Interviewer: The target is the DUF4398 domain-containing protein from Methylococcaceae, and the binder is a 64-residue minibinder.
Target sequence: MFTAKTLLRLGLSAALTSLLFLMGCASAPPTDLLSQAELAIQNAERAGTSQYEPELLSSARTKLNRAHKRVDDDENEEARRMAEEAIAEANLANAKAAAAREANQTDEMKKAIEALKQETSRQSEGH
Starting binder sequence: SKERAERILRELEEILQGQEDFPEEQKEVLASDGPNLQERLQELVAKSQRKEEKNAREIERILA

A model of the two together, with the target as the first chain:
């Protein structure tokens, strides 16, 4: 015959066991972050980031490689941190490359406009 | 031909002005820090891509 105290203790024990199981999953390999880092690096590479920010993009890939090694060594919290850093560096490299590309396009447009202005002036002076 | 060249110059300068308005936003985002930095960086890239595509189409139209 189960008493109310016995049923309460069984229920509390099951809740504690479930909570411990959930906390254990927090130490799992950071698979989603590793995938996000790879995608961020690939997106930056497809956008041409290697032309404008090759060193920062290379640093991001190096950190991703180190994150995979941390997983191999069962250092999942360090792997998570390195994957987060790789994502951040890839996104920053992509954004800096986009800004540098736009600045370059602006400079090329200014040169083209100036050349057109000089050509128009020569035609007017030539009569 | 002179009227065409002057119209092309005016339209190109208008596009150039739009590009110069964008660099201050870029500097602010690139210098910023905060919990939404990654989203802001991604939005900056997307905005830059849309602007580049729009400018390419407009330049092609101007020179056609």
């Amino acid at each position: 015959m189960f008493t109310a105290k016995t049923l309460l203790r069984l229920g509390l024990s099951a809740a504690l066991t479930s909570l411990l199981f959930l906390m254990g999953c927090a130490s799992a390999p950071p698979t989603d972050l590793l995938s996000q880092a790879e995608l961020a690096i690939q997106n930056a590479e497809r956008a041409g980031t290697s032309q404008y920010e090759p060193e920062l993009l290379s640093s991001a890939r190096t950190k991703l490689n180190r994150a995979h090694k941390r997983v191999d060594d069962d250092e999942n919290e360090e792997a998570r941190r390195m994957a987060e850093e790789a994502i951040a560096e890839a996104n920053l490299a992509n954004a800096k490359a986009a800004a540098a590309r736009e600045a370059n396009q602006t400079d090329e447009m200014k040169k083209a406009i100036e050349a057109l202005k000089q050509e128009t002036s020569r035609q007017s002076e030539g009569h | 031909s002179k009227e065409r060249a002057e119209r092309i110059l005016r339209e190109l300068e208008e596009i150039l002005q739009g590009q110069e308005d964008f660099p201050e936003e870029q500097k602010e985002v690139l210098a910023s820090d905060g919990p939404n930095l990654q989203e802001r960086l991604q939005e900056l890239v997307a905005k830059s891509q849309r602007k580049e595509e729009k400018n390419a189409r407009e330049i092609e139209r101007i020179l056609a």
Every structure and every change in binding discussed here is predicted by computation, not measured. The first variant carries I59T, in helix 2 of the binder. Could I59T weaken the interaction with the target?

Designer: In the starting design, the binder's I59 packs against the target's M109. Yes, the mutation likely weakens binding, so the starting design remains the running best. T59 hardly reaches M109. Threonine is smaller and more polar than isoleucine, which probably makes it a poorer partner for a greasy methionine.

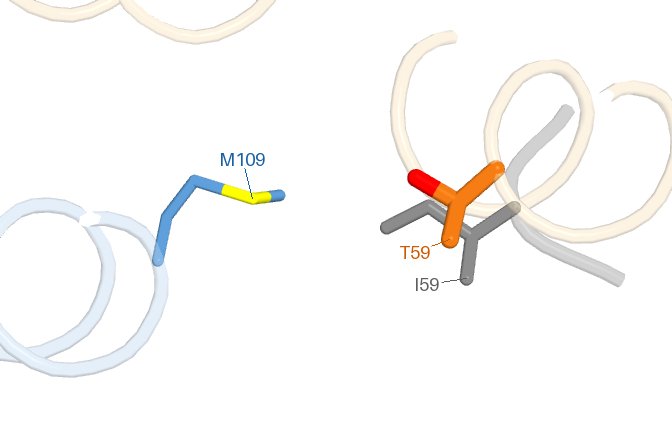
The I59T mutation beside target residue M109, with the old side chain in gray, the new one in orange and the target's residues in blue. Throughout, dashed lines are the polar contacts of just the one model drawn; some don't hold up in repeat predictions, and the text doesn't count them.

Interviewer: The next variant has two mutations, I8W in helix 1 and L41I in helix 2. Evaluate their joint effect on the affinity of the binder for the target.

Designer: I8 only grazes the target's L116, while L41 is well packed against N91, L92 and A95. Affinity is predicted to fall, and by a large margin, so neither mutation is kept. The model no longer settles on a dependable placement of the binder, so no new contacts can be read for W8 or I41. Tryptophan is much bulkier than isoleucine and may not fit, but the two changes come together and neither can be singled out.

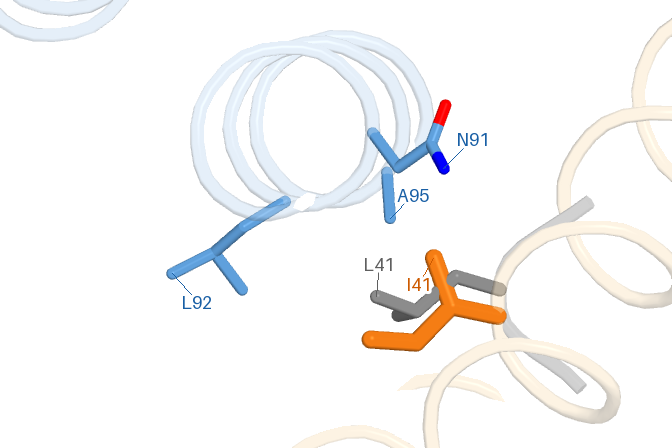
The L41I mutation near target residues N91, L92 and A95.

Interviewer: Now A5Q and Q26H, both in helix 1. Tag this variant with one of: better, worse, tie.

Designer: A5 sits lightly near the target's T120. Q26 does more, packing on A99 and hydrogen-bonding to E102. The predicted tag is worse, and the running best is unchanged. Q5 makes only light contact with T120 and Q123. H26 still packs on A99 and now on E102, but its hydrogen bond to E102 is gone. Elsewhere, the binder's S48 gains a hydrogen bond to E102 while K51 loses its salt bridge to the same residue. Losing polar links to a charged glutamate may be part of the cost, though the pair can't be untangled.

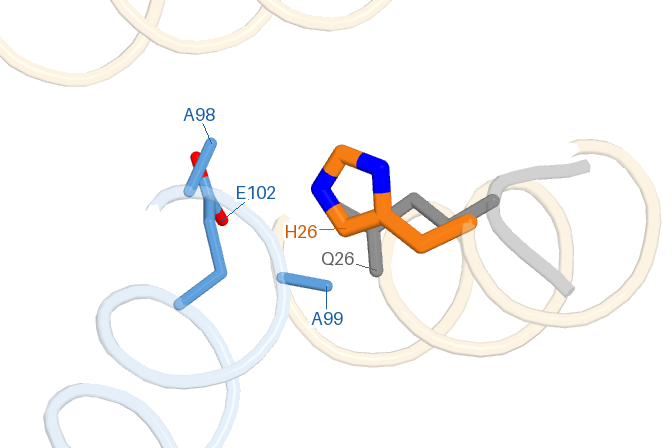
The Q26H mutation near target residues A98, A99 and E102.

Interviewer: Near the start of helix 1 there is K2L. If K2L were made, would you call the result a stronger or weaker binder?

Designer: K2 makes only a light contact with the target's S124. The prediction is a weaker binder, so K2 stays. L2 does pack on T120, so the mutation gains a contact and still loses out. Farther away, the binder's E52 stops packing on the target's Q105. One plausible reading is that a greasy leucine suits the polar surroundings of T120 and S124 less well than a charged lysine.

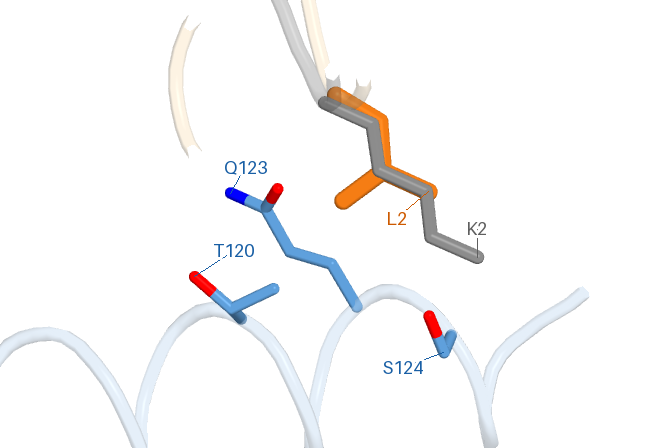
The K2L mutation near target residues T120, Q123 and S124.

Interviewer: Next is L30I, in helix 1. Is the interaction with the target likely to be reinforced by L30I?

Designer: L30 packs on the target's A95 and K96. No, the interaction is likely left as it is, and L30 is retained. I30 packs on the same two residues. Leucine and isoleucine are the same size and equally greasy, which probably explains why this spot accepts either.

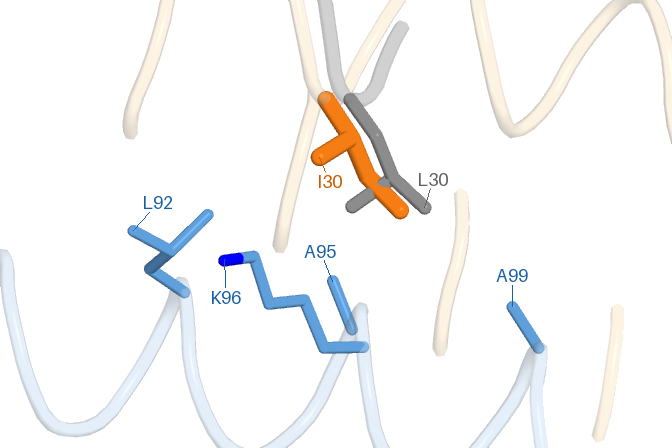
The L30I mutation near target residues L92, A95, K96 and A99.

Interviewer: Back to position 2, this time with K2R in helix 1 and E60K in helix 2. Could this pair weaken the interaction with the target?

Designer: K2 only brushes S124, and E60 has no lasting contact with the target. Weakening is unlikely; the pair should strengthen binding, and both mutations are carried forward in a new running best. R2 now hydrogen-bonds to the target's S124, while K60 still touches nothing steadily. There are losses too: K51 gives up its salt bridge with E102, and E52 its packing on Q105. Arginine's capacity for hydrogen bonding suits a serine, but the gain belongs to the pair, since neither mutation is tried alone.

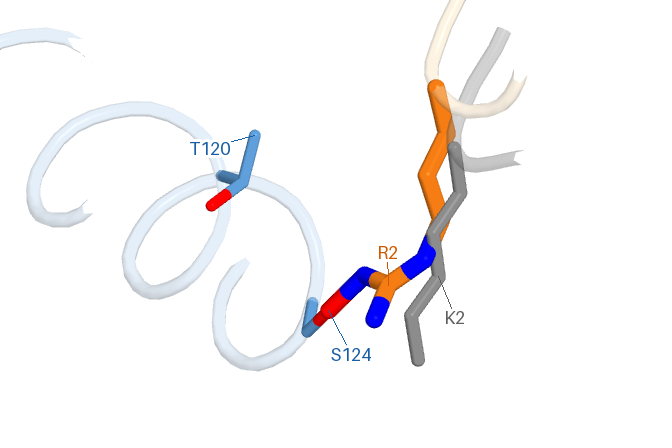
The K2R mutation near target residues T120 and S124.

Interviewer: On that new running best, L9H in helix 1. Evaluate the effect of L9H on the affinity of the binder for the target.

Designer: L9 packs on three target residues: I113, L116 and K117. Affinity is predicted to drop sharply, and L9 stays. The predicted complex loses its definition, so there are no trustworthy contacts to report for H9. Histidine is far more polar than leucine, and probably a poor match for I113 and L116.

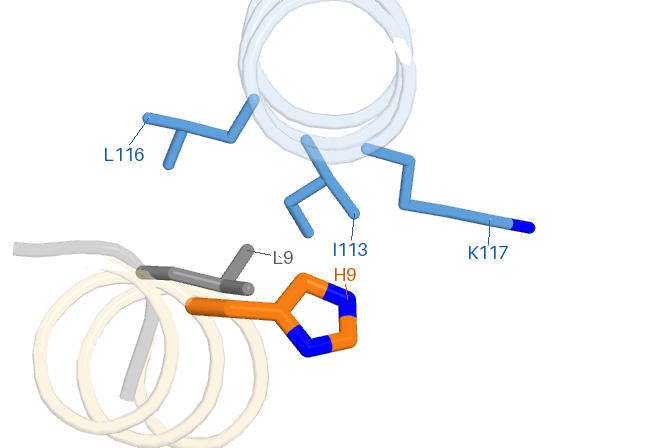
The L9H mutation near target residues I113, L116 and K117.

Interviewer: E13D swaps one acid for another in helix 1. Tag the E13D variant with one of: better, worse, tie.

Designer: E13 packs on the target's I113 and forms a salt bridge with its K117. The predicted tag is worse, so E13 is kept. D13 makes only a light contact with I113, and the salt bridge is gone. The charge is unchanged but the side chain is shorter, so reach is the likely problem.

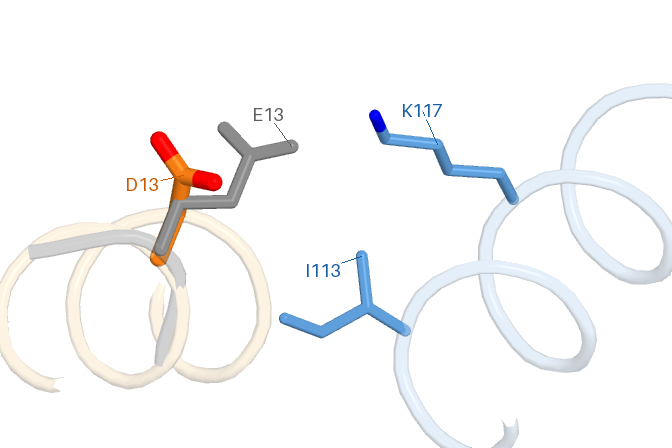
The E13D mutation near target residues I113 and K117.

Interviewer: Q38N is another shortening, this time in helix 2. If it were made, would you call the result a stronger or weaker binder?

Designer: Q38 packs on the target's A88 and hydrogen-bonds to its N91. The prediction is stronger, and Q38N joins the running best. N38 keeps both of those contacts, and its neighbor Q42 now packs on N91 as well. That extra contact may help, but it is a small change, and the contacts don't fully account for the gain.

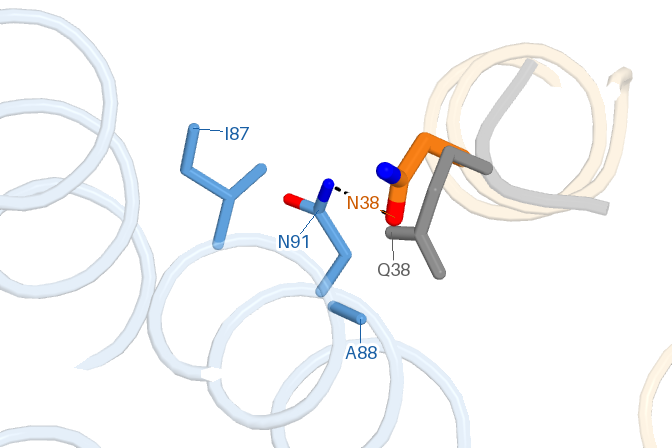
The Q38N mutation near target residues I87, A88 and N91.

Interviewer: Position 9 again, now with L9I. Is the interaction with the target likely to be reinforced by L9I?

Designer: L9 is still packed on I113, L116 and K117 of the target. Yes, it is likely reinforced, and L9I enters the running best. I9 packs on L116 and K117 but no longer on I113, so the contact list gets shorter while the prediction improves. The contacts leave that unexplained. What can be said is that isoleucine keeps the greasy character of leucine, which histidine did not.

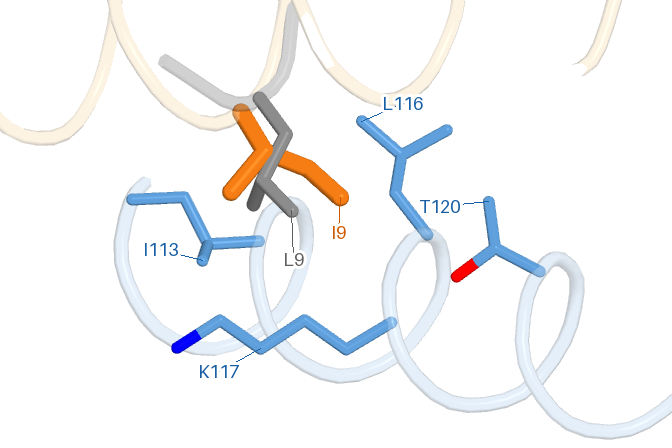
The L9I mutation near target residues I113, L116, K117 and T120.

Interviewer: The same kind of swap at another site: L44I, in helix 2. Could L44I weaken the interaction with the target?

Designer: L44 only skims the target's A95. Yes, the mutation likely weakens binding, and severely, so L44 remains. I44 actually packs on A95, yet the binder's Q26 loses its hydrogen bond to E102 and L30 loses its packing on K96. Those losses fit the direction of the result, but hardly seem enough to explain its size.

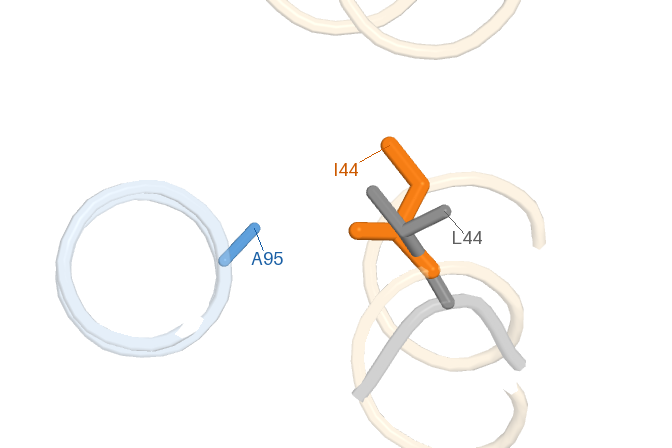
The L44I mutation near target residue A95.

Interviewer: Two mutations in helix 2 now, N38A and Q42E. Evaluate their effect on the affinity of the binder for the target.

Designer: N38 hydrogen-bonds to the target's N91, and Q42 packs on that same residue. Affinity is predicted to fall steeply, and both residues stay as they were. No reliable arrangement of the complex emerges, so nothing can be said of new contacts. Alanine's side chain can't hydrogen-bond, so the link from position 38 to N91 can't survive in its old form. Q42E adds a negative charge at the same time, and the damage can't be divided between them.

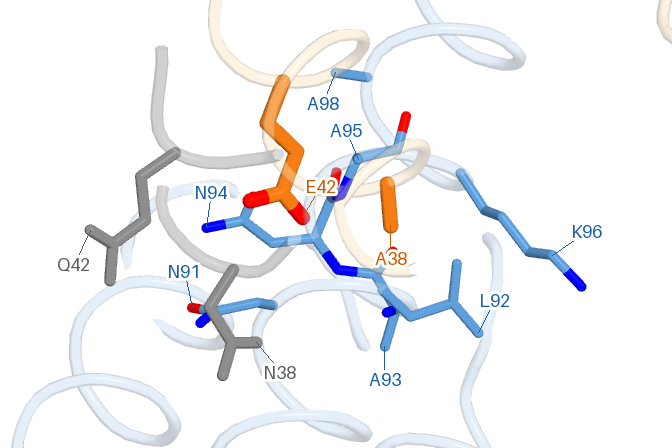
The N38A and Q42E mutations, laid onto the earlier design's pose, near target residues N91, L92, N94 and A95.

Interviewer: In the middle of helix 1, L16F. Tag the L16F variant with one of: better, worse, tie.

Designer: L16 is among the busiest residues on the binder, packing on the target's T106, M109, K110 and I113. The predicted tag is worse, by a wide margin, and L16 stays. F16 holds on to T106 and M109 but loses K110 and I113, and the binder's I15 loses its packing on M109. K51 regains its salt bridge with E102 and packs there too, which evidently doesn't compensate. The bulkier aromatic ring probably fits this crowded spot poorly.

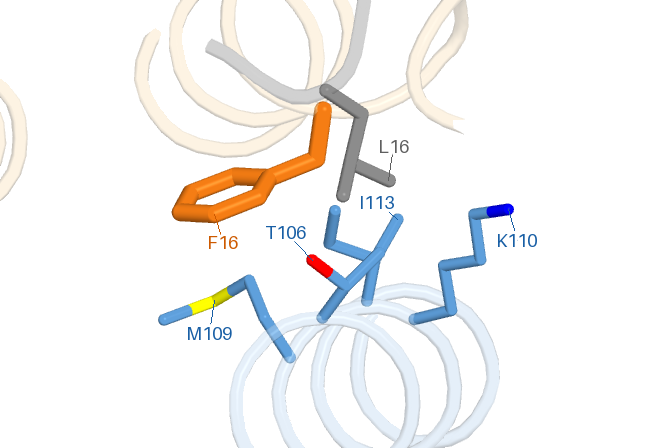
The L16F mutation near target residues T106, M109, K110 and I113.

Interviewer: Q42F puts an aromatic ring in helix 2. If Q42F were made, would you call the result a stronger or weaker binder?

Designer: Q42 packs on the target's N91. A weaker one, by the prediction, so Q42 is kept. F42 has no steady contact with the target at all. A large, greasy ring is probably a poor partner for a polar asparagine.

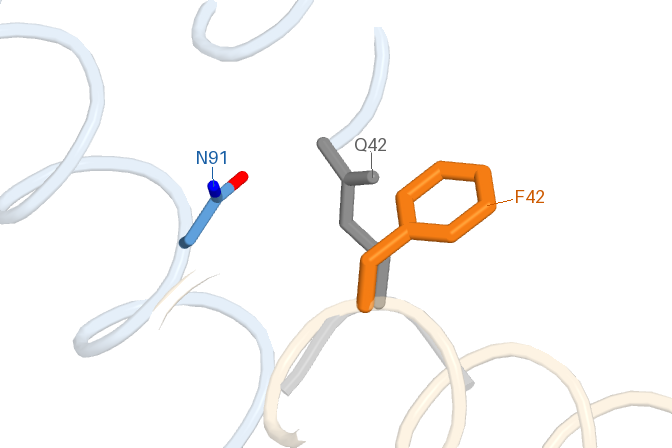
The Q42F mutation near target residue N91.

Interviewer: P23L replaces a proline in helix 1. Is the interaction with the target likely to be reinforced by P23L?

Designer: P23 has no steady contact with the target. Yes, it is likely reinforced, and P23L is carried forward. L23 packs on the target's E102, A103 and T106. Around it, Q19 starts packing on T106 and Q26 on E102, while I15 lets go of M109, L16 of T106, and Q26 gives up its hydrogen bond to E102. The likely reason is that a greasy side chain now covers target surface the proline left untouched.

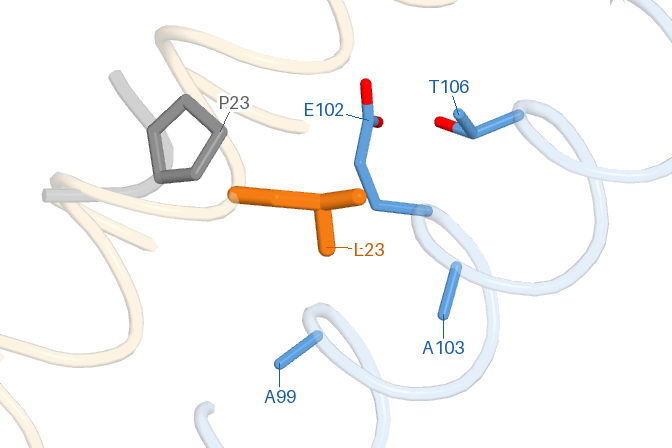
The P23L mutation near target residues A99, E102, A103 and T106.

Interviewer: A neighboring pair in helix 2, L41F and Q42L. Could these two weaken the interaction with the target?

Designer: L41 packs on N91, L92 and A95 of the target, and Q42 on N91. Weakening is unlikely; binding should stay similar, and the running best keeps L41 and Q42. F41 and L42 hold the same contacts as the residues they replace. I15 regains M109, and L23 loses T106. The preserved packing fits a tie, though one mutation could be masking the other.

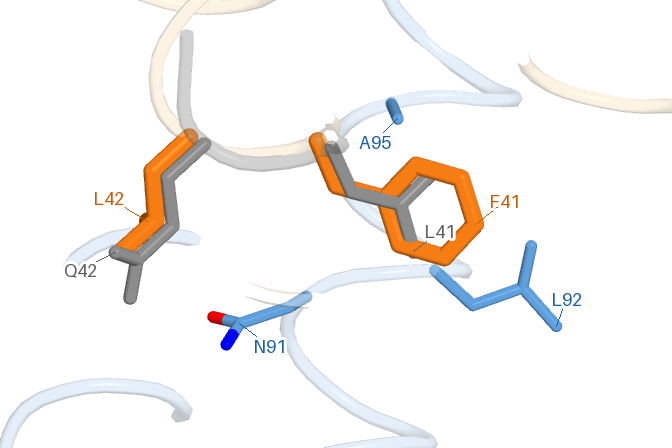
The L41F and Q42L mutations near target residues N91, L92 and A95.

Interviewer: Position 23 once more, with L23I. Evaluate the effect of L23I on the affinity of the binder for the target.

Designer: L23 packs on the target's E102, A103 and T106. No discernible effect on affinity is predicted, so L23 stays. I23 still packs on E102 and T106 but not on A103. The two side chains are alike in size and greasiness, which probably matters more than that one contact.

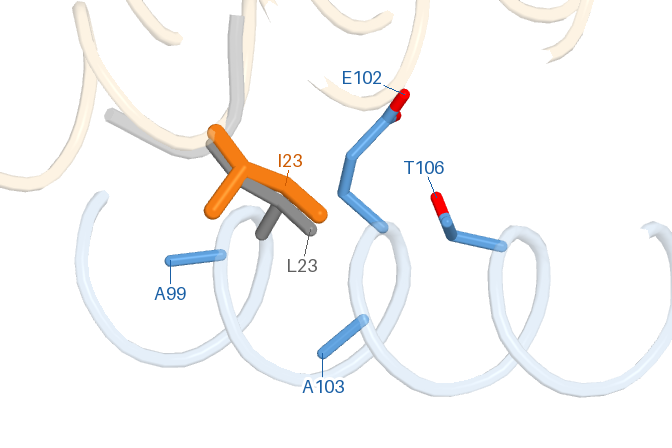
The L23I mutation near target residues A99, E102, A103 and T106.

Interviewer: I15V, in helix 1. Tag the I15V variant with one of: better, worse, tie.

Designer: I15 only lightly touches the target's M109. The predicted tag is a tie, and I15 is retained. V15 touches M109 just as lightly. Valine is only slightly smaller and equally nonpolar, so a small effect is unsurprising.

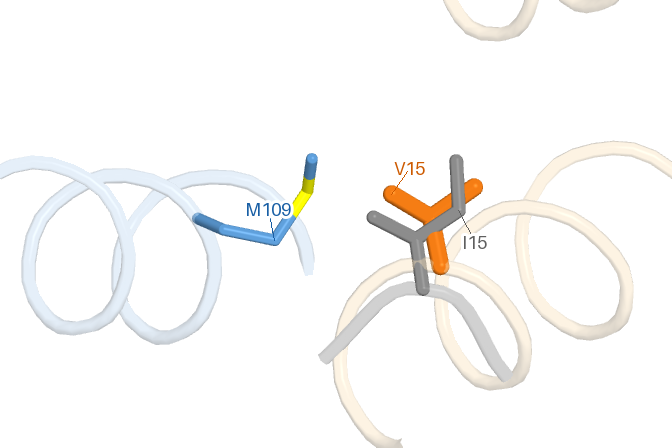
The I15V mutation near target residue M109.

Interviewer: Position 30 again, now with a charge: L30E in helix 1. If L30E were made, would you call the result a stronger or weaker binder?

Designer: L30 packs on the target's A95 and K96. Weaker, and by a large margin in the prediction, so L30 stays. E30 forms a salt bridge with K96 and packs on it, but loses A95. Nearby contacts shuffle: I15 gains M109, L16 gains T106 and L23 gains A99, while L12 loses M109, Q19 loses T106 and Q26 loses E102. The new salt bridge probably can't repay the cost of placing a charge where a greasy side chain had packed.

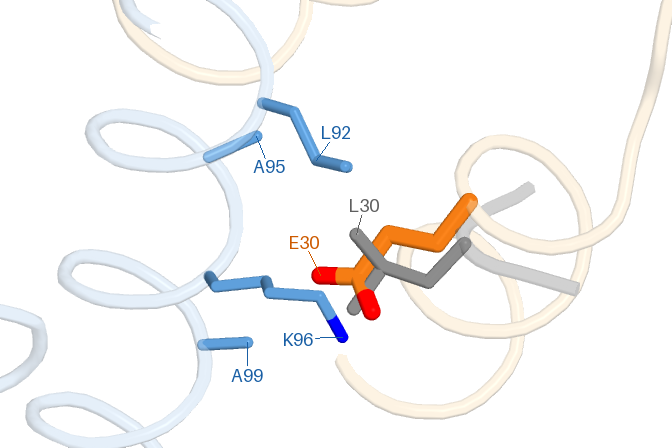
The L30E mutation near target residues L92, A95, K96 and A99.

Interviewer: Which design ends up as the overall best, then?

Designer: The one with P23L added, which carries K2R, E60K, Q38N, L9I and P23L together. It is predicted to bind far better than the starting design, and its modelled interface is a confident one.
Final binder sequence: SRERAERIIRELEEILQGQEDFLEEQKEVLASDGPNLNERLQELVAKSQRKEEKNAREIKRILA

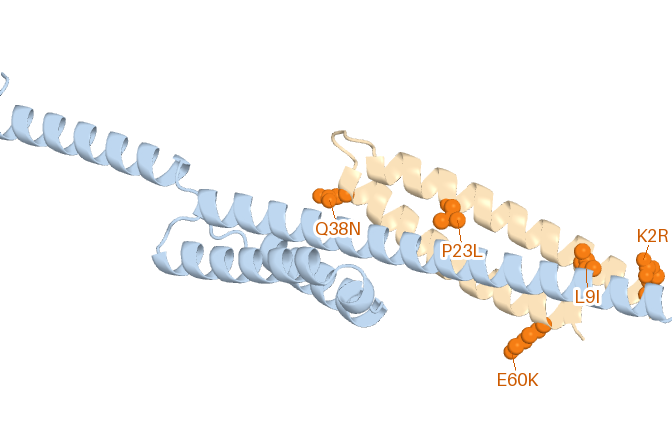
The whole final complex, with the target in pale blue, the binder in pale orange and the side chains that differ from the start as orange spheres.

Interviewer: What does this target want from a binder?

Designer: Above all, the predictions favor greasy, well-fitted side chains along helix 1. Position 9 wants an aliphatic residue against L116 and K117, with isoleucine favored over leucine and histidine strongly disfavored. Position 16 wants leucine against M109, K110 and I113, not phenylalanine. Position 23 should be leucine or isoleucine rather than proline, and position 30 likewise takes either, but not glutamate.

Interviewer: And the polar positions?

Designer: They need the right reach as well as the right charge. Position 13 favors glutamate, which bridges to K117, over the shorter aspartate. At position 2, leucine is disfavored and arginine looks promising beside S124, though it is only tried together with E60K. Q26H also scores poorly, but only alongside A5Q.

Interviewer: What about helix 2?

Designer: Position 38 favors asparagine, which contacts A88 and N91. Glutamine at 42 is the safe choice: phenylalanine alone is disfavored, while leucine is tolerated alongside L41F. Position 41 packs on N91, L92 and A95 and suits leucine, with phenylalanine tolerated in that same pair. Position 59 favors isoleucine over threonine against M109, and position 44 favors leucine over isoleucine, for reasons the contacts don't make clear.

Interviewer: What should a designer avoid?

Designer: Polar or charged replacements where a greasy residue packs, and extra bulk in a crowded spot such as position 16. It also pays not to judge by contact counts alone: K2L and L44I each gain packing and are predicted to be worse, while L9I loses some and is predicted to be better.